# Mutating a nanobody at its interface with a HEPN domain protein

The nanobody covered a composite surface of helices, strands and a loop on its target, the archaeal pEK499-p136 HEPN domain-containing protein. CDR1 and CDR2 lay against the helices, while CDR3 reached over the strands. All structures and binding effects described here came from computation, and none was measured.

Target sequence: MTTPIFNKNFSDADKELSIKDIEAVHSIRGRIIHLGSILENLIRIVVTKDLYEKHKKSLQIKSSYNHLSFLDNLIIFVEENKHLADIAEFKTKAEKLWNLYRNVFAHGFVYYERFETDTKDGKYKPINHIVSFNQKSGRFEFMPIHYNTTYFNIANDDFKFVIEWLEKNKYIDKLREIL

Starting nanobody sequence: QVQLVESGGGPVEAGGSLRLSCAASGRTFWQYNLAWFRQAPGKEREFLSVLNQIDEKTSIADSVKGRFTMSRDPAKITVYLQMNGLKPEDTAVYYCAAIRINSYRDYRKPEEYDDWGQGTQVTVSS

In silico complex, binder last:
């Protein structure tokens, strides 16, 4: 979606000021989703090619085709690599990147809301909203998260760690051989 | 929804230390901030600390600042509350709790929290 969603109380001047922020947020969101998709597909390809048939019976999986979720493929991948250095940190960061970043940005939308300007910082911020169903309340719920540069730098560093771990352990080379 | 199990409570002498653990799990675990509360007999639940899952920074309540520290092992999802210089007035049931990440929710208010552990008793003798 290229058209921004503004609170009805935004002035035309406020809308114009926020457009530069919108383009930056869309670029970062696109990159996070792309990097998450690289991770998802690399893990799925490795598991599907080499590991799925090997682990299928012990995990009580009946299908001949790998229909596993990212997290289930990650379990198989981690078990096969359990003796490698930093495997626990790799697992933790991969789960975080998937749940906290990729899924949030894939299923949320950007909504711009003007905050009260009587605070010392006085600026509005882009808000990524997730619409989710809250089983306790029985209602759809907005889950606004105010992302900032620090949060995006952390996500980038976590992706860098995960990719470098895969490269150090020859999984990037392995992907090239499979393709 | 997050499943939470506290451990590490028990009796301790005044001036002593304890480390509480909260084992957390759930399909959407990473979408929740994690916090520690305590409840002394006859009192309301008191906010102690919260960990922001996005940047992994913690906030500590003023009442325990300098004595209590919240942490997480970078390779694990278990969170800890290190309690030093314990006093008899620290005697309480300590709870781990999860609040869905939402910039408009007040993490200090127990009524905002979605999921709670069963609690672990800490008893500080003089």
């Amino acid at each position: 979606m290229t058209t921004p969603i503004f609170n009805k109380n935004f002035s035309d001047a406020d809308k114009e000021l926020s457009i530069k922020d919108i383009e930056a947020v869309h670029s970062i969101r696109g990159r996070i989703i792309h990097l998450g998709s690289i991770l998802e597909n690399l893990i799925r390809i490795v598991v599907t090619k080499d590991l799925y048939e090997k682990h299928k019976k012990s995990l009580q999986i009946k299908s001949s085709y790998n229909h596993l979720s990212f997290l289930d493929n990650l379990i198989i991948f981690v078990e096969e690599n359990k003796h490698l250095a930093d495997i626990a940190e790799f697992k933790t960061k991969a789960e975080k990147l998937w749940n906290l970043y990729r899924n949030v940005f894939a299923h949320g939308f950007v909504y711009y809301e003007r905050f009260e300007t009587d605070t010392k910082d006085g600026k509005y911020k882009p808000i990524n909203h997730i619409v989710s169903f809250n089983q306790k309340s029985g209602r759809f719920e907005f889950m606004p998260i105010h992302y900032n540069t620090t949060y995006f730098n952390i996500a980038n560093d976590d992706f860098k760690f995960v990719i470098e771990w895969l490269e150090k352990n020859k999984y990037i080379d392995k992907l090239r051989e499979i393709l | 929804q997050v499943q939470l199990v506290e451990s590490g409570g028990g009796p301790v002498e005044a001036g002593g230390s304890l480390r509480l653990s909260c084992a957390a799990s759930g399909r959407t675990f990473w979408q929740y901030n994690l916090a520690w509360f305590r409840q002394a007999p006859g009192k309301e639940r008191e906010f102690l600390s919260v960990l922001n899952q996005i940047d992994e920074k913690t906030s500590i309540a003023d009442s325990v600042k300098g004595r209590f520290t919240m942490s997480r092992d970078p390779a694990k999802i278990t969170v800890y509350l290190q309690m030093n210089g314990l006093k008899p007035e620290d005697t309480a049931v300590y709870y781990c709790a999860a609040i869905r990440i939402n910039s408009y929710r007040d993490y200090r208010k127990p009524e905002e929290y979605d999921d709670w552990g069963q609690g672990t008793q800490v008893t500080v003798s003089s």

Residues were numbered sequentially along each chain, without an antibody numbering scheme. All mutations were in the binder, and each mutant was built on and compared with the baseline, the best design up to that point.

## The CDRs across the helices and strands

Applied to the starting binder, Gln53→Asp with Tyr104→Ile was predicted to be highly detrimental to binding. In CDR2, the Gln53 backbone had hydrogen-bonded to target Lys96. In CDR3, Tyr104 had hydrogen-bonded to target Glu113 and rested against Phe115 and Pro144. Isoleucine lacks both ring and hydroxyl, but without a reliable model of the complex, neither mutation could be singled out.

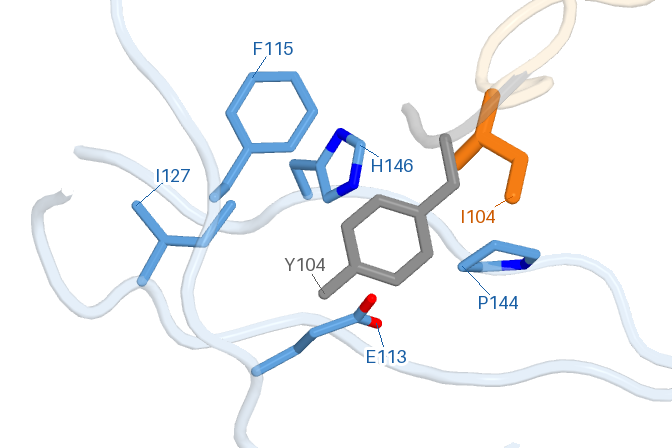
Tyr104→Ile near target Glu113, Phe115 and Pro144, with the old side chain gray, the new one orange and target residues blue. Each close-up shows one of several predicted models, with close polar atoms joined by dashes; the text counts only contacts that most of the models share.

Given Asn102→Tyr and Asp114→Gln, both in CDR3, the model expected greatly diminished binding. Asn102 had lain against target Pro144, and Asp114 had grazed target Lys136. The pair added bulk and removed a charge, but no dependable placement emerged to show which mattered.

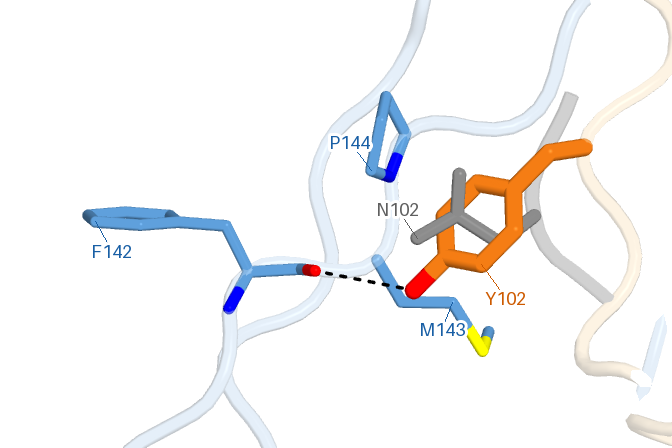
Asn102→Tyr beside target Phe142, Met143 and Pro144.

The Arg27→Tyr, Asp55→Tyr mutant was projected to bind far more weakly than the baseline. Arg27 in CDR1 had only brushed target Asn99, while Asp55 in CDR2 had packed against target Tyr151. With both charges replaced by rings, the binder's position became uncertain, leaving the cause unresolved.

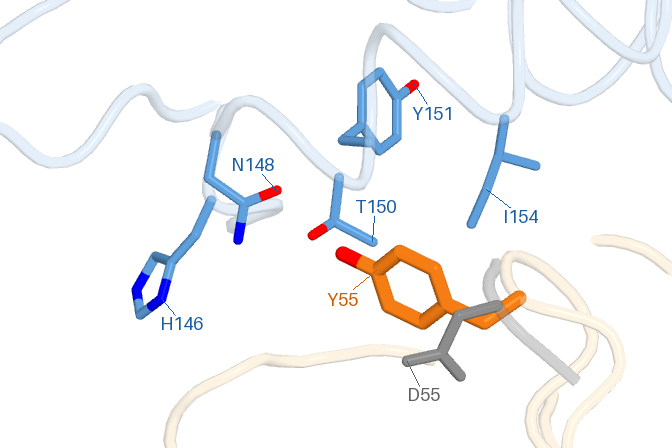
Asp55→Tyr near target Thr150, Tyr151 and Ile154.

Together, Gln31→Glu and Asp55→Asn were predicted to be detrimental. Gln31 in CDR1 had hydrogen-bonded to the backbone of target Asn99, whereas glutamate, normally unable to donate such a bond, made no lasting contact. Asn55 still met target Tyr151, but binder Asn52 lost its hydrogen bond to that residue, and binder Glu56 approached the like-charged target Asp158.

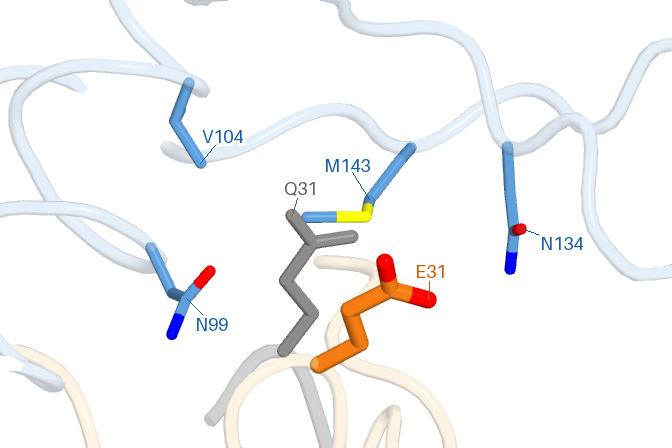
Gln31→Glu near target Asn99, Val104 and Met143.

With Ile54→Trp and Ile101→Phe, expected binding fell sharply. Ile54 in CDR2 had contacted target Leu100 and Tyr151, and Ile101 in CDR3 had contacted target Ile145. The larger rings may have overcrowded this hydrophobic patch, although no trustworthy pose was available to confirm it.

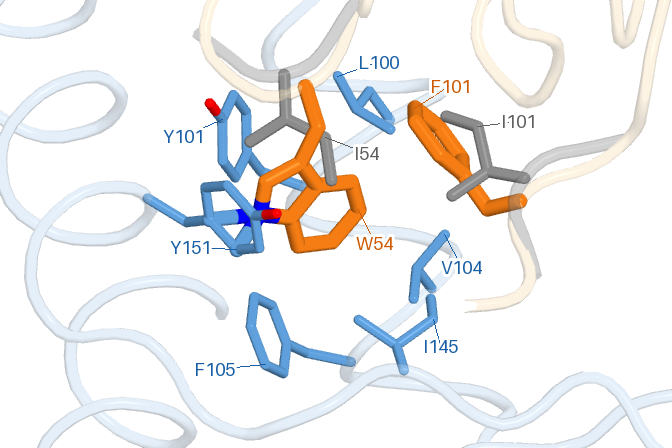
Ile54→Trp and Ile101→Phe around target Leu100, Tyr101, Ile145 and Tyr151.

The Arg100→Ser, Ser103→His mutant was computed to bind much more weakly than the baseline. These CDR3 residues had followed a target strand, Arg100 lying on Met143 and Ser103 hydrogen-bonding to the backbones of Pro144 and His146. The mutant could not be placed reliably, so the effects of shortening one side chain and enlarging the other were inseparable.

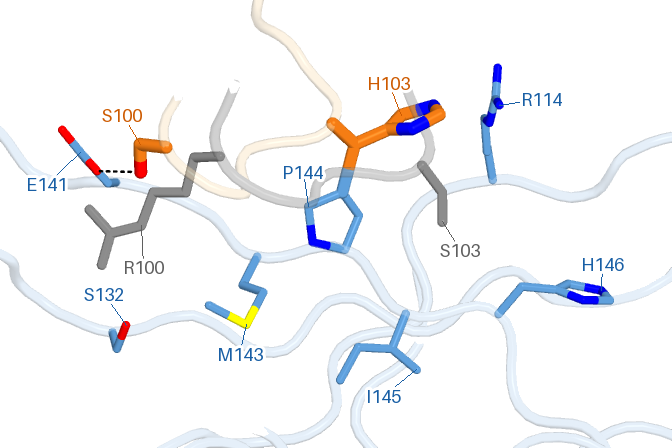
Arg100→Ser and Ser103→His along target Met143, Pro144, Ile145 and His146.

## CDR3 on the strands and CDR1 near target Asn99

On its own, Ile101→Pro was predicted to be severely detrimental. Isoleucine had packed against target Ile145, and the mutant gave no credible complex. Proline restricts the backbone and lacks an amide hydrogen, so it may have distorted CDR3 where the loop ran beside the strand.

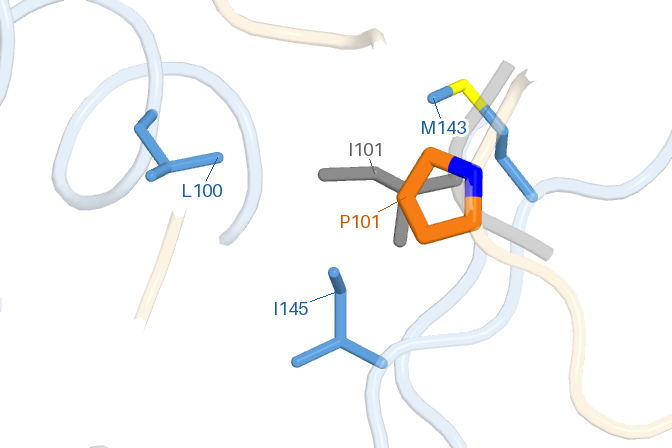
Ile101→Pro near target Leu100, Met143 and Ile145.

Given Gln31→Lys, the model expected essentially unaltered binding. Lysine gave up the hydrogen bond to target Asn99 and only skimmed that residue. Binder Trp30 gained a hydrogen bond to target Glu95, perhaps in compensation, while framework Ala75 lost contact with target Ala88.

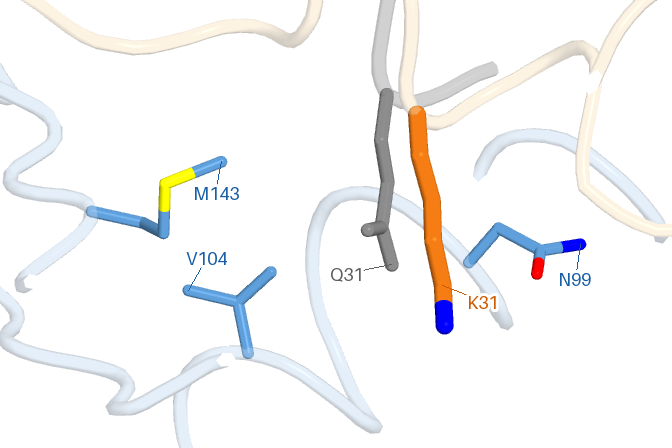
Gln31→Lys near target Asn99, Val104 and Met143.

The Ile101→Val mutant was expected to bind more weakly than the baseline. Valine still reached target Ile145, and binder Asn102 picked up target His146, but binder Ser103 lost its hydrogen bonds to the Pro144 and His146 backbones. The shorter side chain may have let CDR3 settle out of alignment with the strand.

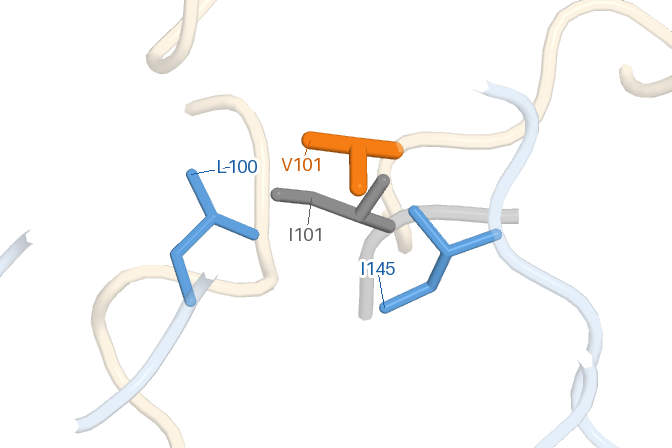
Ile101→Val beside target Leu100 and Ile145.

Applied to this binder, Tyr104→Trp was predicted to be roughly neutral. Tryptophan kept target Pro144 and reached Tyr111, giving up Phe115 and the hydrogen bond to Glu113. Binder Arg100 gained contact with target Asn134, while Ala75 and Ser103 of the binder lost contacts. The site apparently accepted a different ring, and the starting design remained the baseline.

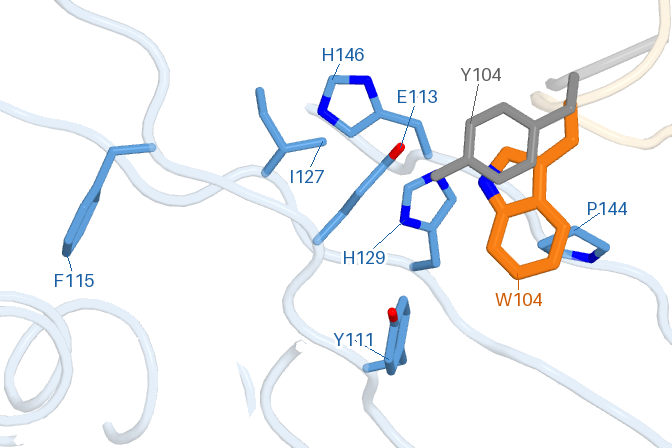
Tyr104→Trp among target Tyr111, Glu113, Phe115 and Pro144.

## CDR2 against the helices

Given Ile54→Gly, the model expected improved binding, and this mutant became the baseline. Isoleucine had packed against target Leu100 and Tyr151, whereas glycine lightly touched these along with Lys96, Tyr101 and Ile154. Removing the side chain may have relieved crowding or freed the backbone to fit the helices, even though binder Glu56 drew near the like-charged target Asp158.

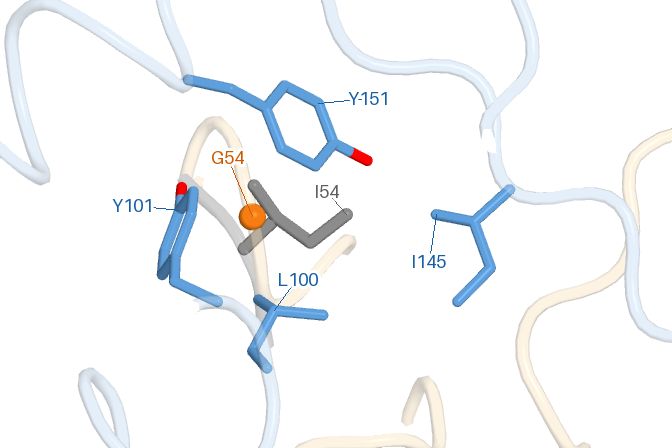
Ile54→Gly beside target Leu100, Tyr101, Ile145 and Tyr151.

The Asp55→Ser mutant was projected to bind far more weakly than this new baseline. Aspartate had rested against target Thr150 and Tyr151, which the smaller, uncharged serine only grazed. Binder Trp30 gained contact with target Leu100, and the Gly54 backbone bonded to target Tyr101, but these gains apparently could not replace what aspartate supplied.

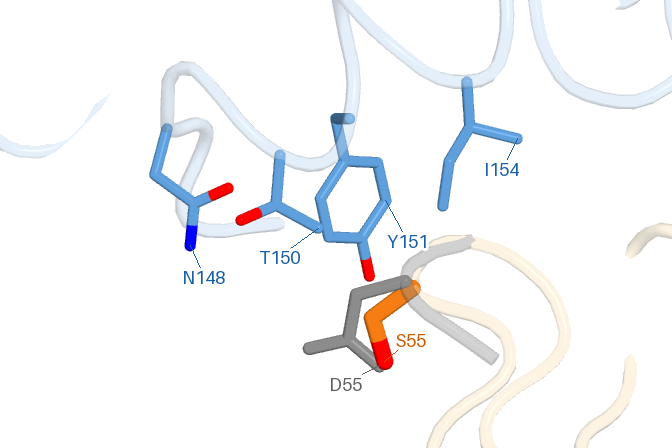
Asp55→Ser near target Asn148, Thr150, Tyr151 and Ile154.

Introducing Glu56→Phe was predicted to be strongly detrimental. Glutamate had formed a salt bridge with target Lys96 and touched Ile154, while phenylalanine lay against Thr92 and Lys96. Binder Gly54 replaced Gln53 in bonding to Lys96, binder Asp55 left target Tyr151, and binder Tyr104 lost its bond to target Glu113. The salt bridge probably helped position the binder and outweighed any repulsion from target Asp158.

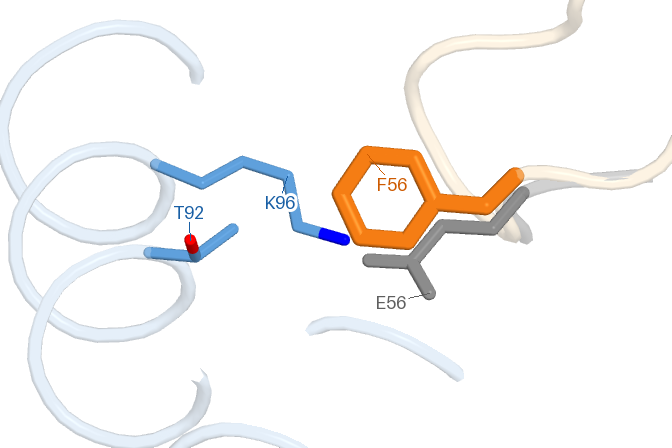
Glu56→Phe near target Thr92 and Lys96, with the old binder laid onto the new pose.

With Gly54→Ala and Glu56→Val, expected binding was greatly diminished. The pair added a methyl group where glycine had skirted the helices and removed the charge that paired with target Lys96. Either could have contributed, and the binder had no convincing placement.

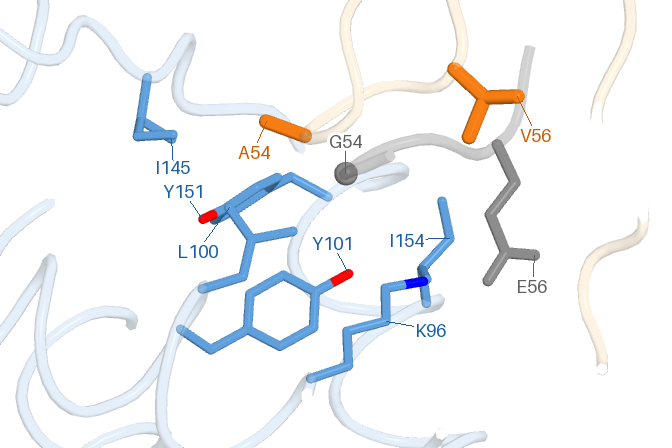
Gly54→Ala and Glu56→Val near target Lys96, Leu100, Tyr151 and Ile154.

## CDR3 and the neighboring loops

The Ser103→Asp, Tyr104→His mutant was computed to bind more strongly than the baseline and replaced it. Ser103 had paired its backbone with target Pro144, whereas Asp103 formed a salt bridge with target Lys125 and bonded through its backbone to His146. His104 lay against target Phe115 and His146, without tyrosine's bond to Glu113. The new charge pair may have offset a lost salt bridge between binder Asp114 and target Lys136, although neither mutation was tested alone.

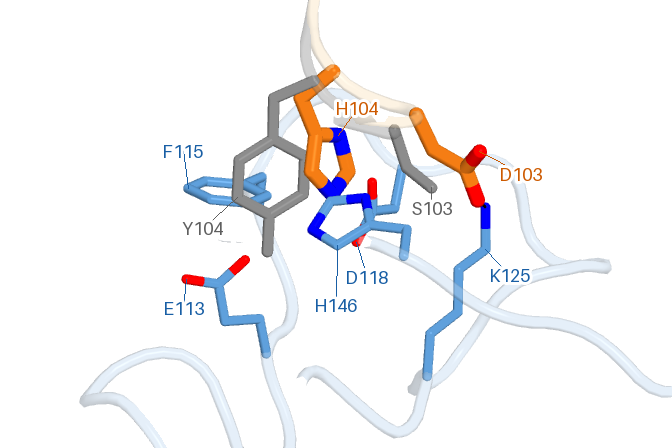
Ser103→Asp and Tyr104→His near target Glu113, Phe115, Lys125 and His146, with the old binder laid onto the new pose.

Applied to that baseline, Tyr32→Met with Arg100→Lys was predicted to be detrimental. Tyr32 in CDR1 had brushed target Met143, and methionine held no stable contact. Lys100 stayed on Met143 and bonded to target Ser132, but lacked arginine's bond to the Met143 backbone and its contact with Ile145. The binder shifted, and despite new contacts elsewhere, its Arg27, Trp30 and Gln31 all lost hydrogen bonds to target Asn99, which may explain the decline.

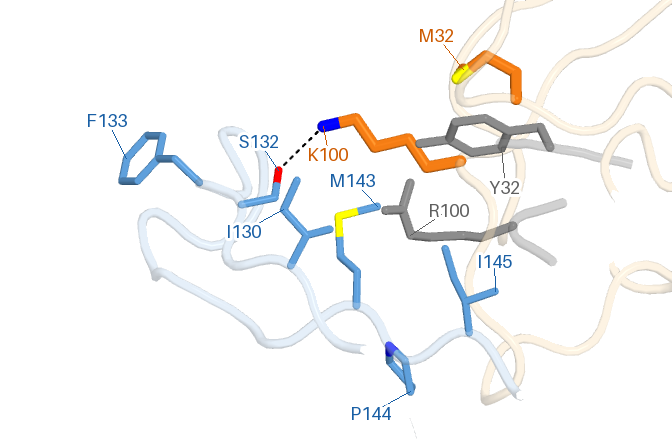
Arg100→Lys and Tyr32→Met near target Ser132, Met143 and Ile145.

Given Tyr32→Lys and Gly54→Glu, the model expected far poorer binding. Both residues had touched the target only lightly, and the mutant yielded no reliable complex. A charged side chain may have fitted badly beside target Leu100 and Tyr151, but Lys32 could also have been responsible.

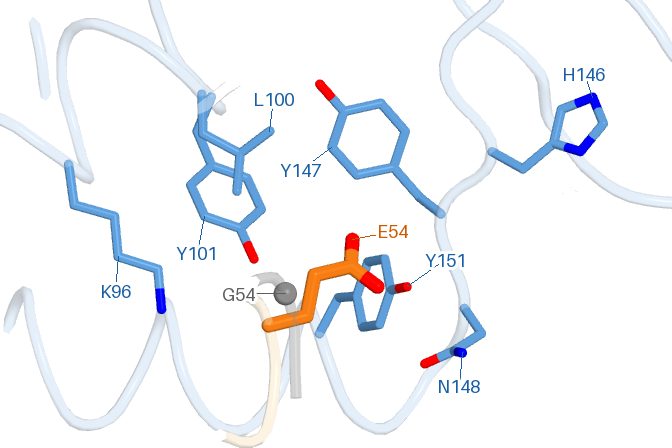
Gly54→Glu near target Lys96, Leu100, Tyr101 and Tyr151, with the mutant laid onto the earlier design's pose.

The Gln31→Asn, Ile101→Leu mutant was projected to bind more strongly than the baseline and was adopted. Asn31 kept the bond to the target Asn99 backbone but withdrew from Leu100, Val104 and Ile145. Leu101 kept target Leu100 and Ile145, giving up Tyr151 and a backbone bond to His146. Binder Trp30 left target Asn99, while binder Arg27 gained a salt bridge with target Asp72, a hydrogen bond to Ser69 and contact with Leu71. This new anchor, together with binder Glu56 moving away from target Asp158, may account for the pair's benefit.

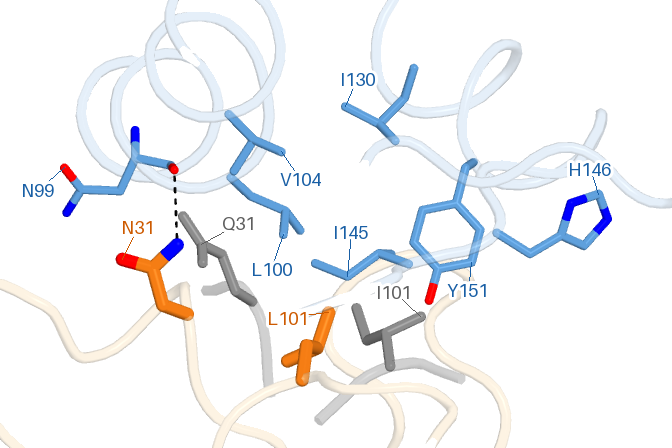
Gln31→Asn and Ile101→Leu near target Asn99, Leu100, Val104 and Ile145.

## The resulting interface

The best design combined Gln31→Asn, Ile54→Gly, Ile101→Leu, Ser103→Asp and Tyr104→His. Its predicted binding was far better than that of the starting nanobody, and its interface was modelled with confidence.

Final nanobody sequence: QVQLVESGGGPVEAGGSLRLSCAASGRTFWNYNLAWFRQAPGKEREFLSVLNQGDEKTSIADSVKGRFTMSRDPAKITVYLQMNGLKPEDTAVYYCAAIRLNDHRDYRKPEEYDDWGQGTQVTVSS

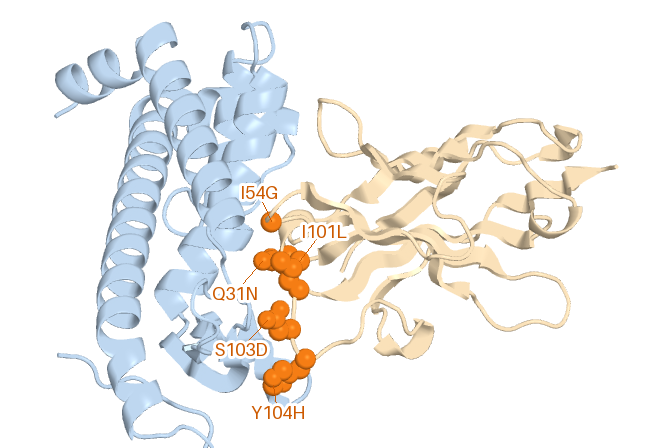
The final complex, with the target pale blue, the binder pale orange and side chains that differ from the start as orange spheres.

On the helices, the predictions favored glycine at binder position 54, aspartate at 55 against target Thr150 and Tyr151, and glutamate at 56 opposite target Lys96. Binder Asn52 and Gln53 added hydrogen bonds to target Tyr151 and Lys96. In CDR1, Arg27 paired with target Asp72, Trp30 covered target Thr92, Glu95 and Lys96, and a short amide at 31 bonded to target Asn99, although lysine had been tolerated there.

On the strands, the predictions favored arginine at binder position 100 over target Met143, leucine at 101 on target Leu100 and Ile145, aspartate at 103 and a ring at 104. In the final model, Asp103 paired with target Arg114 instead of Lys125, suggesting that it suited a basic neighborhood more than one fixed partner. His104 bonded to target Glu113, binder Asn102 bonded to the target Phe142 backbone, and binder Arg105 formed a salt bridge with target Glu141.

The predictions most clearly disfavored proline or valine at binder position 101, serine at 55 and phenylalanine at 56. They also argued for leaving position 54 without a side chain, although alanine, glutamate and tryptophan were tested there only alongside other mutations.